# Mutating an antibody Fv against a bacterial PIN-like protein

The target is a bacterial PIN-like protein of the DUF5615 family, or possibly one domain of it. The site is mostly helical, with a few loop residues, and mixes charged side chains with hydrophobic ones.

Target sequence: MKPLDFPLLADENIHPEVIVYLRESGYDIVSVSERGLSGQSDDAILNIAFQDRRIILTHDSDFGRLAILQDLPFVGIIYLRPGHIQASFTIKTIEVIQKQALSVQEKFILVAERTGNSVKIRLRQR

Starting Fv: VH: EVQLVESGGNLVQPGGSLRLSCEVSGFTLSEYVMSWVRQAPGQGLEWLSIIYTLSVTHYAESVKDRFTISRPDSKNTLYLQMNSLRAEDTGTYFCARPDPELGGAIAVWGQGTTVTVSS VL: DIQMTQSPSSLSASVGDRVTITCQASQDISNRLNWYQQKPGKAPKLLIYGASRLHTGVSSKFSGSGSGTHFTLTISSLQPEDIATYYCQQNYIPYISFGGGTKVEIK

The two are predicted to dock like this:
């Protein structure tokens, strides 16, 4: 499967316009705020995502850290960095993921880091 | 009834410009993803451009930097501005409405407008 | 970009024949593959979306299958009204692409 083939749960820090873009592109995505989960701790969000069989889309490095260091169950995590006030910046980072010929299974962590106009992708498969 | 009606197809010289229009009815244009697709005579379908509800746009490499998709607010009309036209741009141009509920498949098409690029 | 290779480019079959058209993607596109029918001088018509889902109002003689990189469209019993060119199309990435088409004719 490709990373974005999984149903997604967008963290609170993902710009709403990014969520609209992905949804209109035909991806299965819901947000923390749409699920009434605003203000929940990162470990609670990680557990809810796992129970719902969704991967987490986030700007927060804490999800990957929690999953690895505390050995918490997860389906997948896409960590986008940096965050940005303009959704167009983050959408460009996601376009690089969309174009990559990546294949993943459950328990993956994908880091997409944009510097200037380039995006570096790192994948950890457990 | 949902309808898409293209217009503005014409004969034009290489290097020239042309603006295509797609007038929509039966829905609010700003609430939908819209696309342009063309077909050269006797050839297959070629996707050209897409515009999302928040005005993010994408273009096929063959037309990037020459074509611009737009839909000004207050008008129920989608546009395709075509600059630096070439003979290979000759064809029928379709306005199209992808449907996110159909995974982005295109269920609504216009009937097309014909562009001929010839010296 | 994702290239879509469609085969055959043309075929002739008898009325009542079962017809199969194939489409191959240059990379894994999951089930994000759509099928269209186009008759001469007309706009394309959506038949199948999501690789296998029949669009509302389309005859059940059409069926789609496949996932990943290999997809098929099947016409269970070819009739004169099915003479058309058929296209596959991926929308897995925002840079959409179509197959080259399959022209279907009756012998």
């Amino acid at each position: 499967m490709k990373p974005l083939d999984f149903p997604l749960l967008a963290d609170e820090n993902i710009h709403p316009e990014v969520i609209v873009y992905l949804r209109e592109s035909g991806y299965d995505i819901v947000s923390v705020s749409e699920r009434g989960l605003s203000g929940q701790s990162d470990d609670a969000i990680l557990n809810i995502a796992f129970q719902d069989r969704r991967i987490i889309l986030t700007h927060d490095s804490d999800f990957g850290r929690l999953a690895i260091l505390q050995d918490l169950p997860f389906v997948g995590i896409i960590y986008l960095r940096p965050g940005h006030i303009q959704a167009s910046f983050t959408i460009k980072t996601i376009e690089v993921i969309q174009k990559q010929a990546l294949s993943v299974q459950e328990k993956f962590i994908l880091v997409a880091e944009r510097t200037g106009n380039s995006v570096k992708i790192r994948l950890r498969q457990r | 009834e949902v309808q898409l009606v293209e217009s503005g197809g014409n004969l034009v010289q290489p290097g020239g410009s042309l603006r295509l229009s797609c007038e929509v009815s039966g829905f609010t244009l700003s609430e939908y993803v819209m696309s342009w697709v063309r077909q050269a005579p006797g050839q297959g379908l070629e996707w050209l451009s897409i515009i999302y509800t928040l005005s993010v746009t994408h273009y096929a490499e063959s037309v990037k930097d020459r074509f611009t998709i737009s839909r000004p607010d207050s008008k129920n009309t989608l546009y395709l501005q075509m600059n630096s036209l070439r003979a290979e741009d000759t064809g029928t141009y379709f306005c199209a409405r992808p449907d996110p509920e159909l995974g982005g498949a295109i269920a609504v098409w216009g009937q097309g407008t014909t562009v001929t690029v010839s010296s | 970009d994702i290239q879509m290779t469609q085969s055959p480019s043309s075929l002739s079959a008898s009325v009542g024949d079962r017809v199969t058209i194939t489409c191959q993607a240059s990379q894994d596109i999951s089930n994000r593959l759509n099928w269209y029918q186009q008759k001469p001088g007309k706009a394309p018509k959506l038949l199948i979306y999501g690789a296998s889902r029949l669009h509302t109002g389309v005859s059940s003689k059409f069926s789609g299958s496949g996932s990943g990189t290999h997809f098929t469209l099947t016409i269970s019993s070819l009739q004169p009204e099915d003479i058309a060119t058929y296209y596959c199309q991926q929308n897995y990435i925002p840079y959409i692409s179509f197959g080259g088409g399959t022209k279907v004719e009756i012998k």

All the structures and changes in binding described here come from computation, and none has been measured. Numbering runs sequentially along each chain, and antibody residues are marked VH or VL.

In the starting model, VH Val33, Tyr52, Thr53 and Pro100 gather around target Glu24, while CDR-H2 also covers target Glu17, Val20 and Tyr21. VL reaches target Lys2, the stretch from Ser25 to Tyr27, and the helical Gln98 and Lys99.

## VH Thr53His and VH His58Ser

In CDR-H2, VH Thr53 lies against target Glu24 and hydrogen-bonds to it through both backbone and side chain. VH His58 only grazes target Tyr21 and Glu95. This mutant's predicted affinity is far lower than that of the starting design, which is kept. No reliable bound structure emerges. An imidazole may be unable to replace the small hydroxyl at the carboxylate, but either mutation could be responsible.

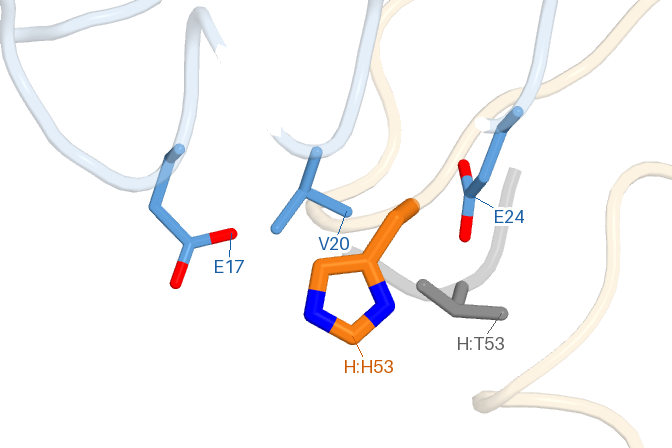
VH Thr53His near target Glu17, Val20 and Glu24, with the old side chain gray, the new one orange and target residues blue. These views use one predicted model apiece and draw its polar contacts as dashes; the text follows the consensus of the predictions, so the two can differ.

## VL Asp28Gly

VL Asp28, in CDR-L1, makes marginal contact with target Lys2. With glycine here, computed binding is far down on the starting design, and the Fv cannot be placed with confidence. So slight a contact hardly explains this, though losing a negative charge near the lysine or making the loop more flexible could contribute.

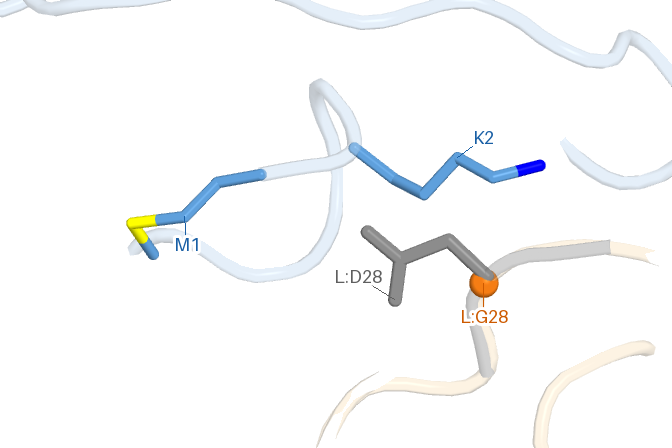
VL Asp28Gly, overlaid on the earlier design's pose, beside target Met1 and Lys2.

## VH Leu54Ile

VH Leu54, in CDR-H2, rests on target Glu17 and Val20. Engineered into the starting design, the mutation greatly tightens predicted binding, and this becomes the best design so far. Isoleucine touches the same residues, so no new partner accounts for the gain. Its branch at the beta carbon may fit the helix surface better or steady the loop.

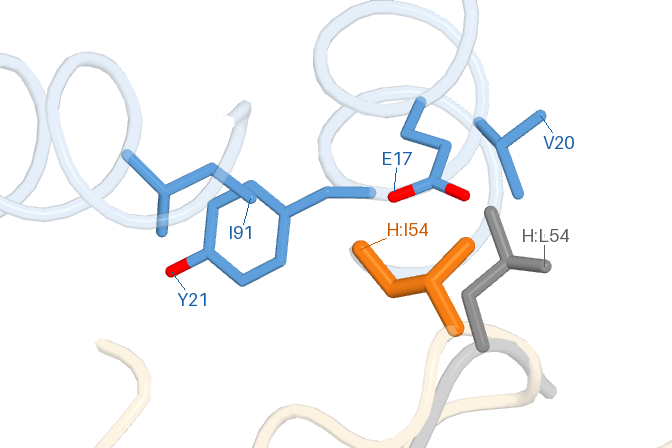
VH Leu54Ile with target Glu17, Val20, Tyr21 and Ile91.

## VL Tyr95Lys

VL Tyr95, in CDR-L3, lies against target Lys99. The mutant's modelled affinity is much lower than that of the best design so far. The new lysine finds no lasting partner, and a contact gained between VH Tyr52 and target Ser25 does not compensate. An aromatic ring probably suits the long side chain of target Lys99, whereas another positive charge would be repelled.

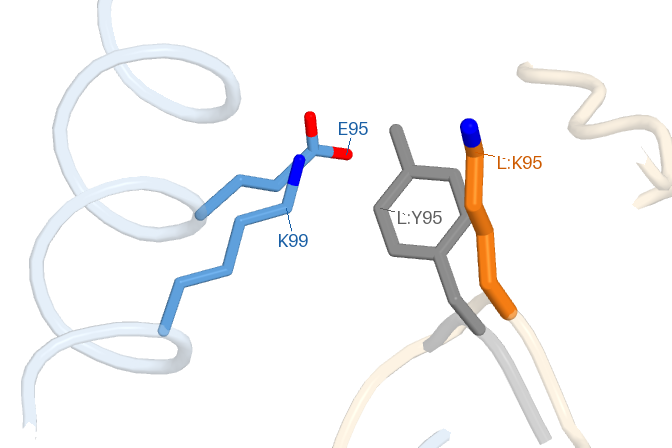
VL Tyr95Lys with target Glu95 and Lys99.

## VL Ile93Leu

VL Ile93, also in CDR-L3, contacts target Gln98. With leucine, predicted binding is essentially flat, so isoleucine stays. Leucine keeps that contact, while VH His58 settles against target Tyr21 and VL Tyr92 loses its backbone hydrogen bond to target Tyr27. The position seems indifferent to which isomer it carries.

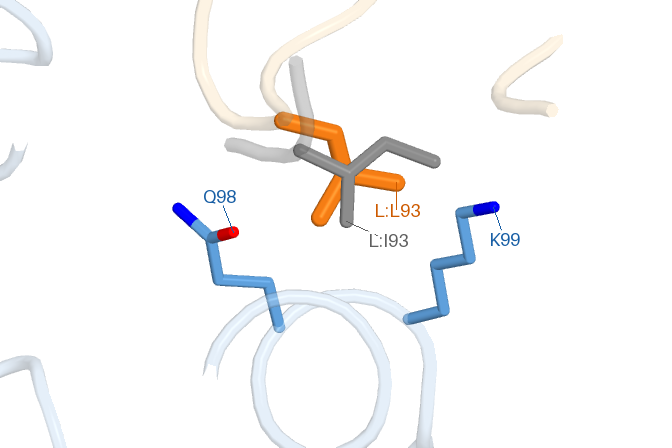
VL Ile93Leu with target Gln98 and Lys99.

## VL Arg32Val

VL Arg32, in CDR-L1, hydrogen-bonds to the backbone of target Gly26 and leans on both that residue and Tyr27. Putting valine into the best design so far is predicted to loosen binding sharply. The modelling yields no trustworthy complex. Valine is presumably too short to reach this target loop, and its side chain cannot donate a hydrogen bond.

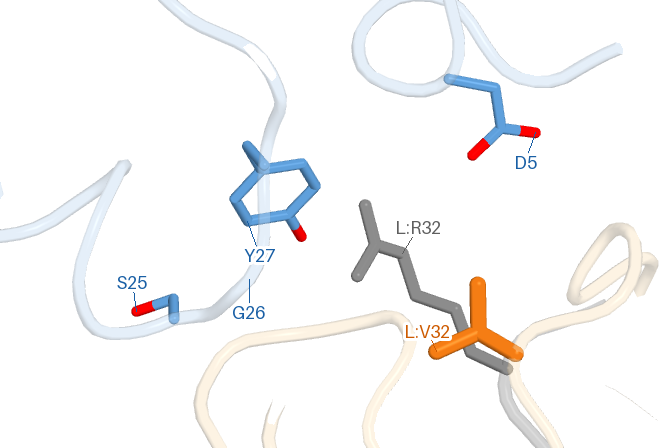
VL Arg32Val, superposed on the earlier pose, with target Asp5, Ser25, Gly26 and Tyr27.

## VH Tyr52Arg and VH Gly103Tyr

VH Tyr52 sits against target Tyr21, and VH Gly103, in CDR-H3, brushes target Ser25 and Gly26. The double mutant's expected affinity is far below that of the best design so far. Arginine keeps the contact with target Tyr21 and adds a hydrogen bond to Ser25, while the new tyrosine only skims Gly26. VH Thr53, however, loses its backbone hydrogen bond to target Glu24. That disturbance may be the cost, though it cannot be assigned to either mutation.

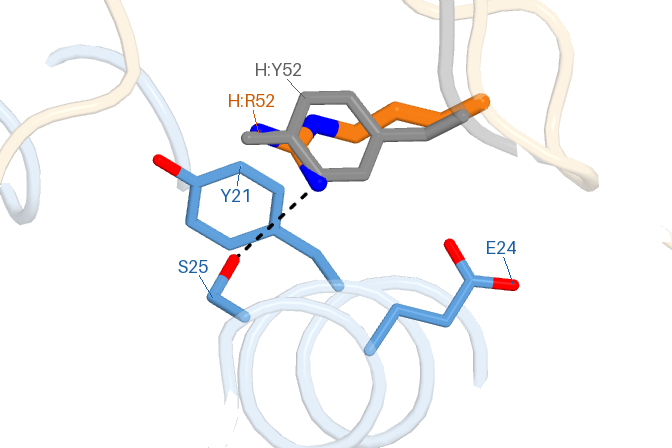
VH Tyr52Arg with target Tyr21, Glu24 and Ser25.

## VH Gly104Leu and VL Asp28Ile

VH Gly104, in CDR-H3, scarcely reaches target Gly26. In the best design so far, VL Asp28 lies against target Lys2 and hydrogen-bonds to it through its own backbone. With both replaced, computed binding is far down and the bound arrangement is uncertain. Removing the aspartate has now gone badly twice, which suggests that it matters, but the leucine may also be too bulky.

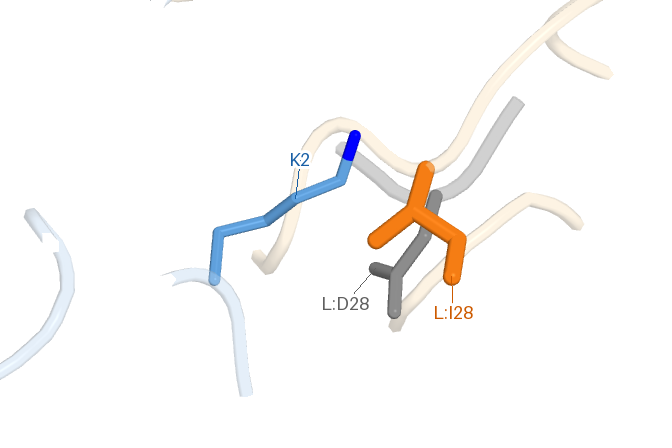
VL Asp28Ile, overlaid on the earlier pose, beside target Lys2.

## VH Thr53Trp

Here VH Thr53, the hydrogen-bonding partner of target Glu24, changes alone. Tryptophan greatly weakens predicted binding relative to the best design so far, and leaves no convincing complex to inspect. Together with the histidine mutant, this suggests that the position needs a small hydroxyl-bearing residue and has little room for a ring.

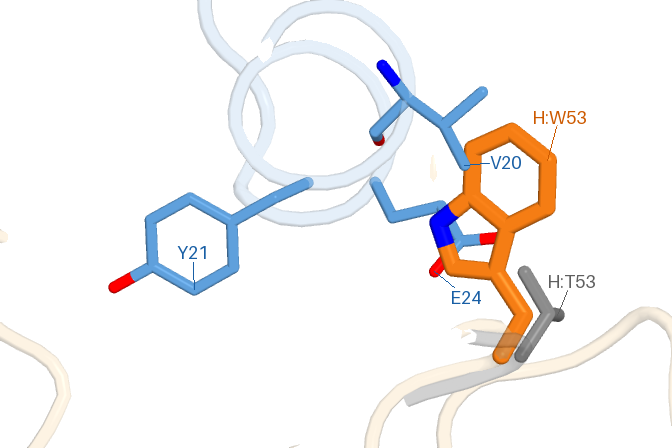
VH Thr53Trp, placed on the earlier pose, with target Val20, Tyr21 and Glu24.

## VH Val33Trp

VH Val33, in CDR-H1, also presses against target Glu24. The mutant's computed affinity is much lower than that of the best design so far, and its position on the target is unresolved. The indole probably overfills the space around the glutamate.

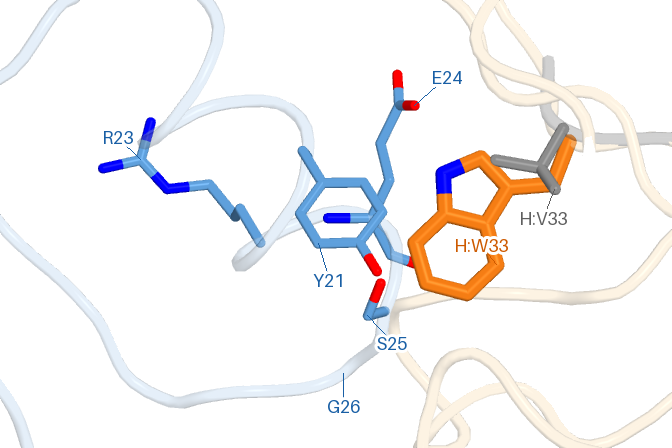
VH Val33Trp, superposed on the earlier pose, with target Tyr21 and Arg23 through Gly26.

## VH Gly103Ala

VH Gly103 lies just within reach of target Ser25 and Gly26. With alanine, predicted binding is about level with the best design so far, and glycine is retained. Alanine only grazes target Gly26, and elsewhere VL Ser30 loses a hydrogen bond to target Asp5. The methyl group seems to fit without finding anything useful to cover.

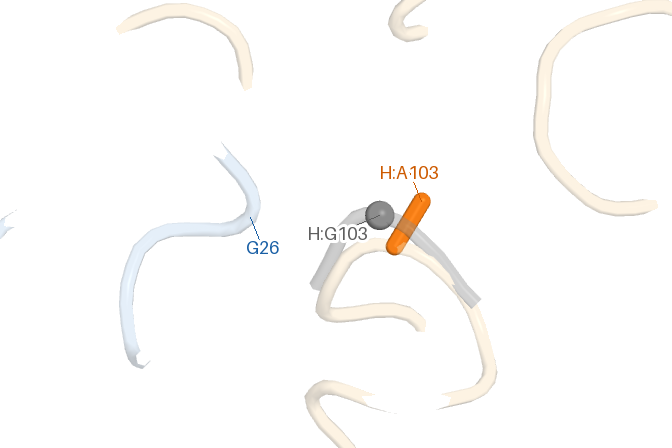
VH Gly103Ala beside target Gly26.

## VH Ile54Tyr and VL Tyr95His

VH Ile54 covers target Glu17 and Val20, and VL Tyr95 rests on target Lys99. Introduced together into the best design so far, the mutations severely loosen modelled binding. No dependable structure results. Tyrosine may be too large against the helix, histidine may offer the lysine a poorer surface, or both.

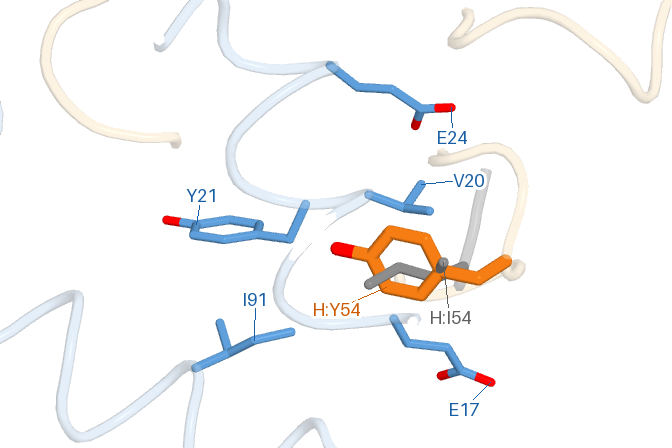
VH Ile54Tyr with target Glu17, Val20, Tyr21, Glu24 and Ile91.

## VH Gly104Pro

VH Gly104 has only its faint contact with target Gly26. The proline mutant's predicted affinity is higher than that of the best design so far, so it is carried forward with VH Ile54. Proline sits against target Ser25, and VL Pro94 gains a contact with target Lys99. The ring likely supplies a compact packing surface while stiffening CDR-H3.

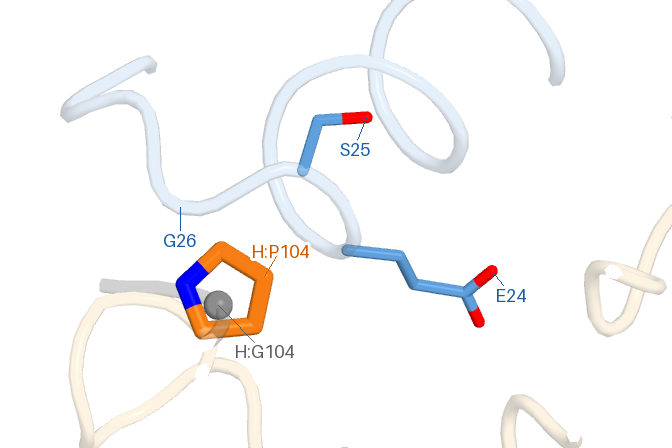
VH Gly104Pro with target Glu24, Ser25 and Gly26.

## VH Pro100Ala

VH Pro100, in CDR-H3, flanks target Glu24. With alanine, computed binding is about unchanged from the best design so far, which keeps its proline. Alanine makes the same contact, so a small nonpolar side chain appears to be enough.

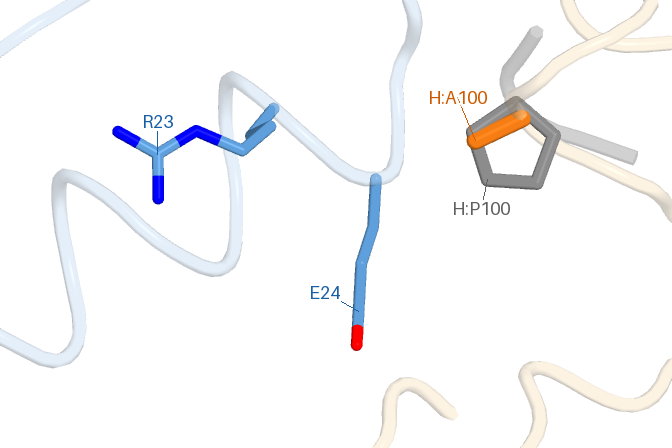
VH Pro100Ala with target Arg23 and Glu24.

## VH Val56Leu and VL Tyr92Asp

VH Val56, in CDR-H2, only just reaches target Ile91, while VL Tyr92, in CDR-L3, lies against target Lys2 and Gln98. Built into the best design so far, the pair tightens predicted binding, and both are carried forward.

Leucine now packs against target Tyr21 and Ile91. Aspartate forms a salt bridge with target Lys2, and its backbone hydrogen-bonds to target Tyr27. Contacts also shift around target Lys99: VL Gln27 hydrogen-bonds to its backbone, and VL Ile93 touches it in place of VL Pro94. Fuller hydrophobic packing and better charge pairing are both plausible causes, and neither mutation is tested alone.

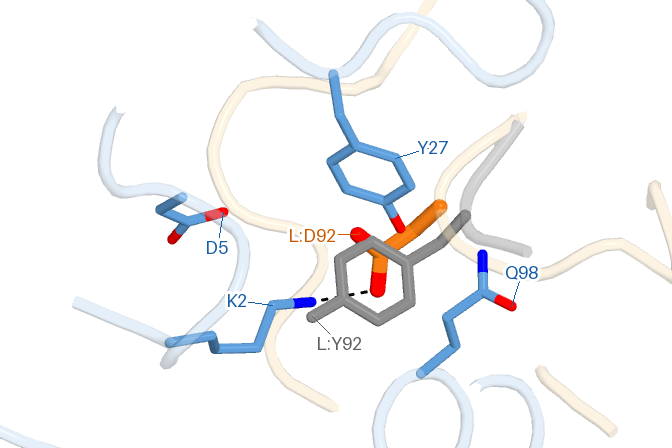
VL Tyr92Asp with target Lys2, Asp5, Tyr27 and Gln98.

## VL Ser30Glu and VL Pro94Ile

VL Ser30, in CDR-L1, hydrogen-bonds to target Asp5, and VL Pro94, in CDR-L3, now rests on target Glu95. This mutant's expected affinity is far lower than that of the best design so far, with no well-defined complex. Glutamate could be repelled by the target aspartate, and losing proline could reshape CDR-L3, but the effects cannot be separated.

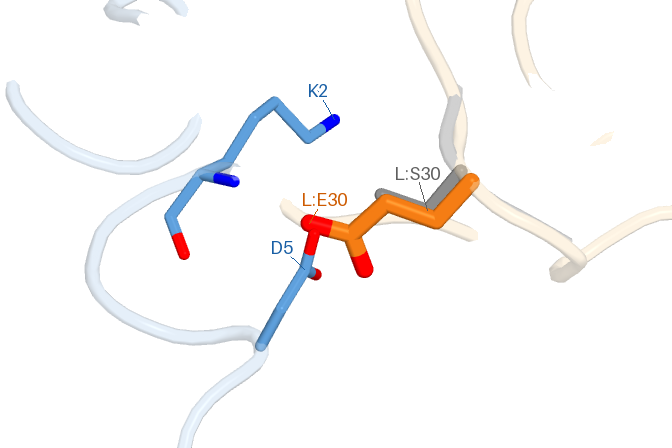
VL Ser30Glu, overlaid on the earlier pose, with target Lys2 and Asp5.

## VH Ile54Thr

VH Ile54 still sits on target Glu17 and Val20. With threonine, predicted binding is roughly flat against the best design so far, and isoleucine stays. Threonine keeps both contacts. Elsewhere VH His58 meets target Tyr21, and VL Pro94 gains contact with target Lys99 as VL Tyr95 loses it. Threonine shares isoleucine's beta branch, so shape may matter more here than hydrophobicity.

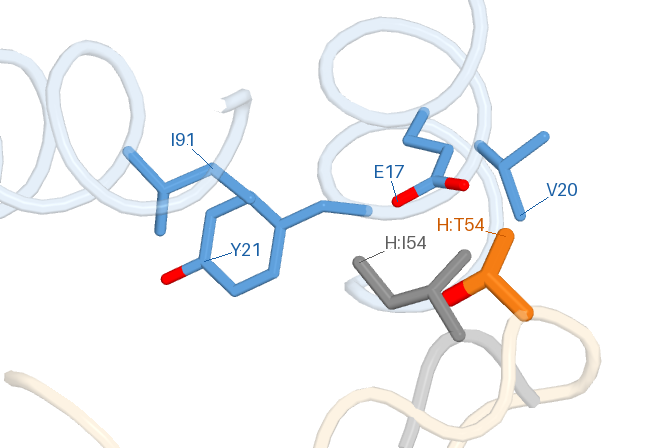
VH Ile54Thr with target Glu17, Val20, Tyr21 and Ile91.

## The final design

The best design overall carries VH Leu54Ile, VH Val56Leu, VH Gly104Pro and VL Tyr92Asp. It is predicted to bind far better than the starting Fv, and its interface is modelled with confidence.

Final Fv: VH: EVQLVESGGNLVQPGGSLRLSCEVSGFTLSEYVMSWVRQAPGQGLEWLSIIYTISLTHYAESVKDRFTISRPDSKNTLYLQMNSLRAEDTGTYFCARPDPELGPAIAVWGQGTTVTVSS VL: DIQMTQSPSSLSASVGDRVTITCQASQDISNRLNWYQQKPGKAPKLLIYGASRLHTGVSSKFSGSGSGTHFTLTISSLQPEDIATYYCQQNDIPYISFGGGTKVEIK

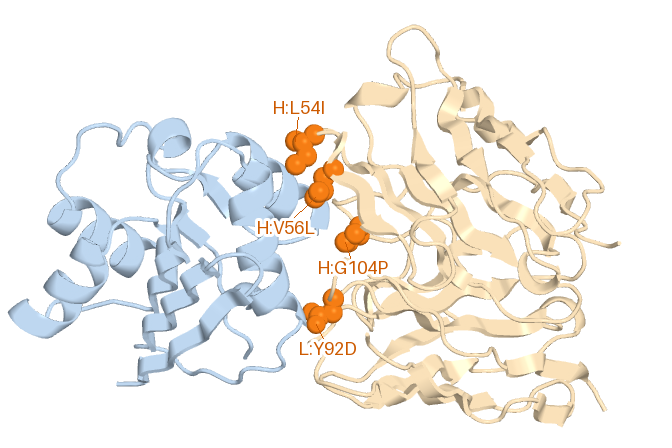
The final complex, with the target pale blue, the Fv pale orange and the side chains that differ from the start as orange spheres.

## What this target wants from a binder

On the VH side, the predictions favor small residues around target Glu24: a hydrogen-bonding threonine at VH 53, valine at VH 33, and proline or alanine at VH 100. Against target Glu17 and Val20, they prefer a beta-branched isoleucine or threonine at VH 54. VH Tyr52 and Leu56 cover target Tyr21, with the leucine extending to Ile91, and proline at VH 104 suits target Ser25.

On the VL side, they favor aspartates at VL 28 and 92 near target Lys2, although the benefit of VL Asp92 is seen only together with VH Leu56. In the final model, VL Ser30 hydrogen-bonds to target Asp5, and VL Arg32 forms a salt bridge with that aspartate and lies on target Tyr27, despite sitting near the like charge of Lys2. Target Lys99 is held by VL Gln27, Ile93 and Tyr95.

The predictions argue most directly against tryptophan at VH 33 or 53, glycine at VL 28, valine at VL 32 and lysine at VL 95. Arginine at VH 52, bulky residues at VH 54, 103 or 104, an acid at VL 30 and loss of VL Pro94 also look unfavorable, but that evidence comes only from double mutants.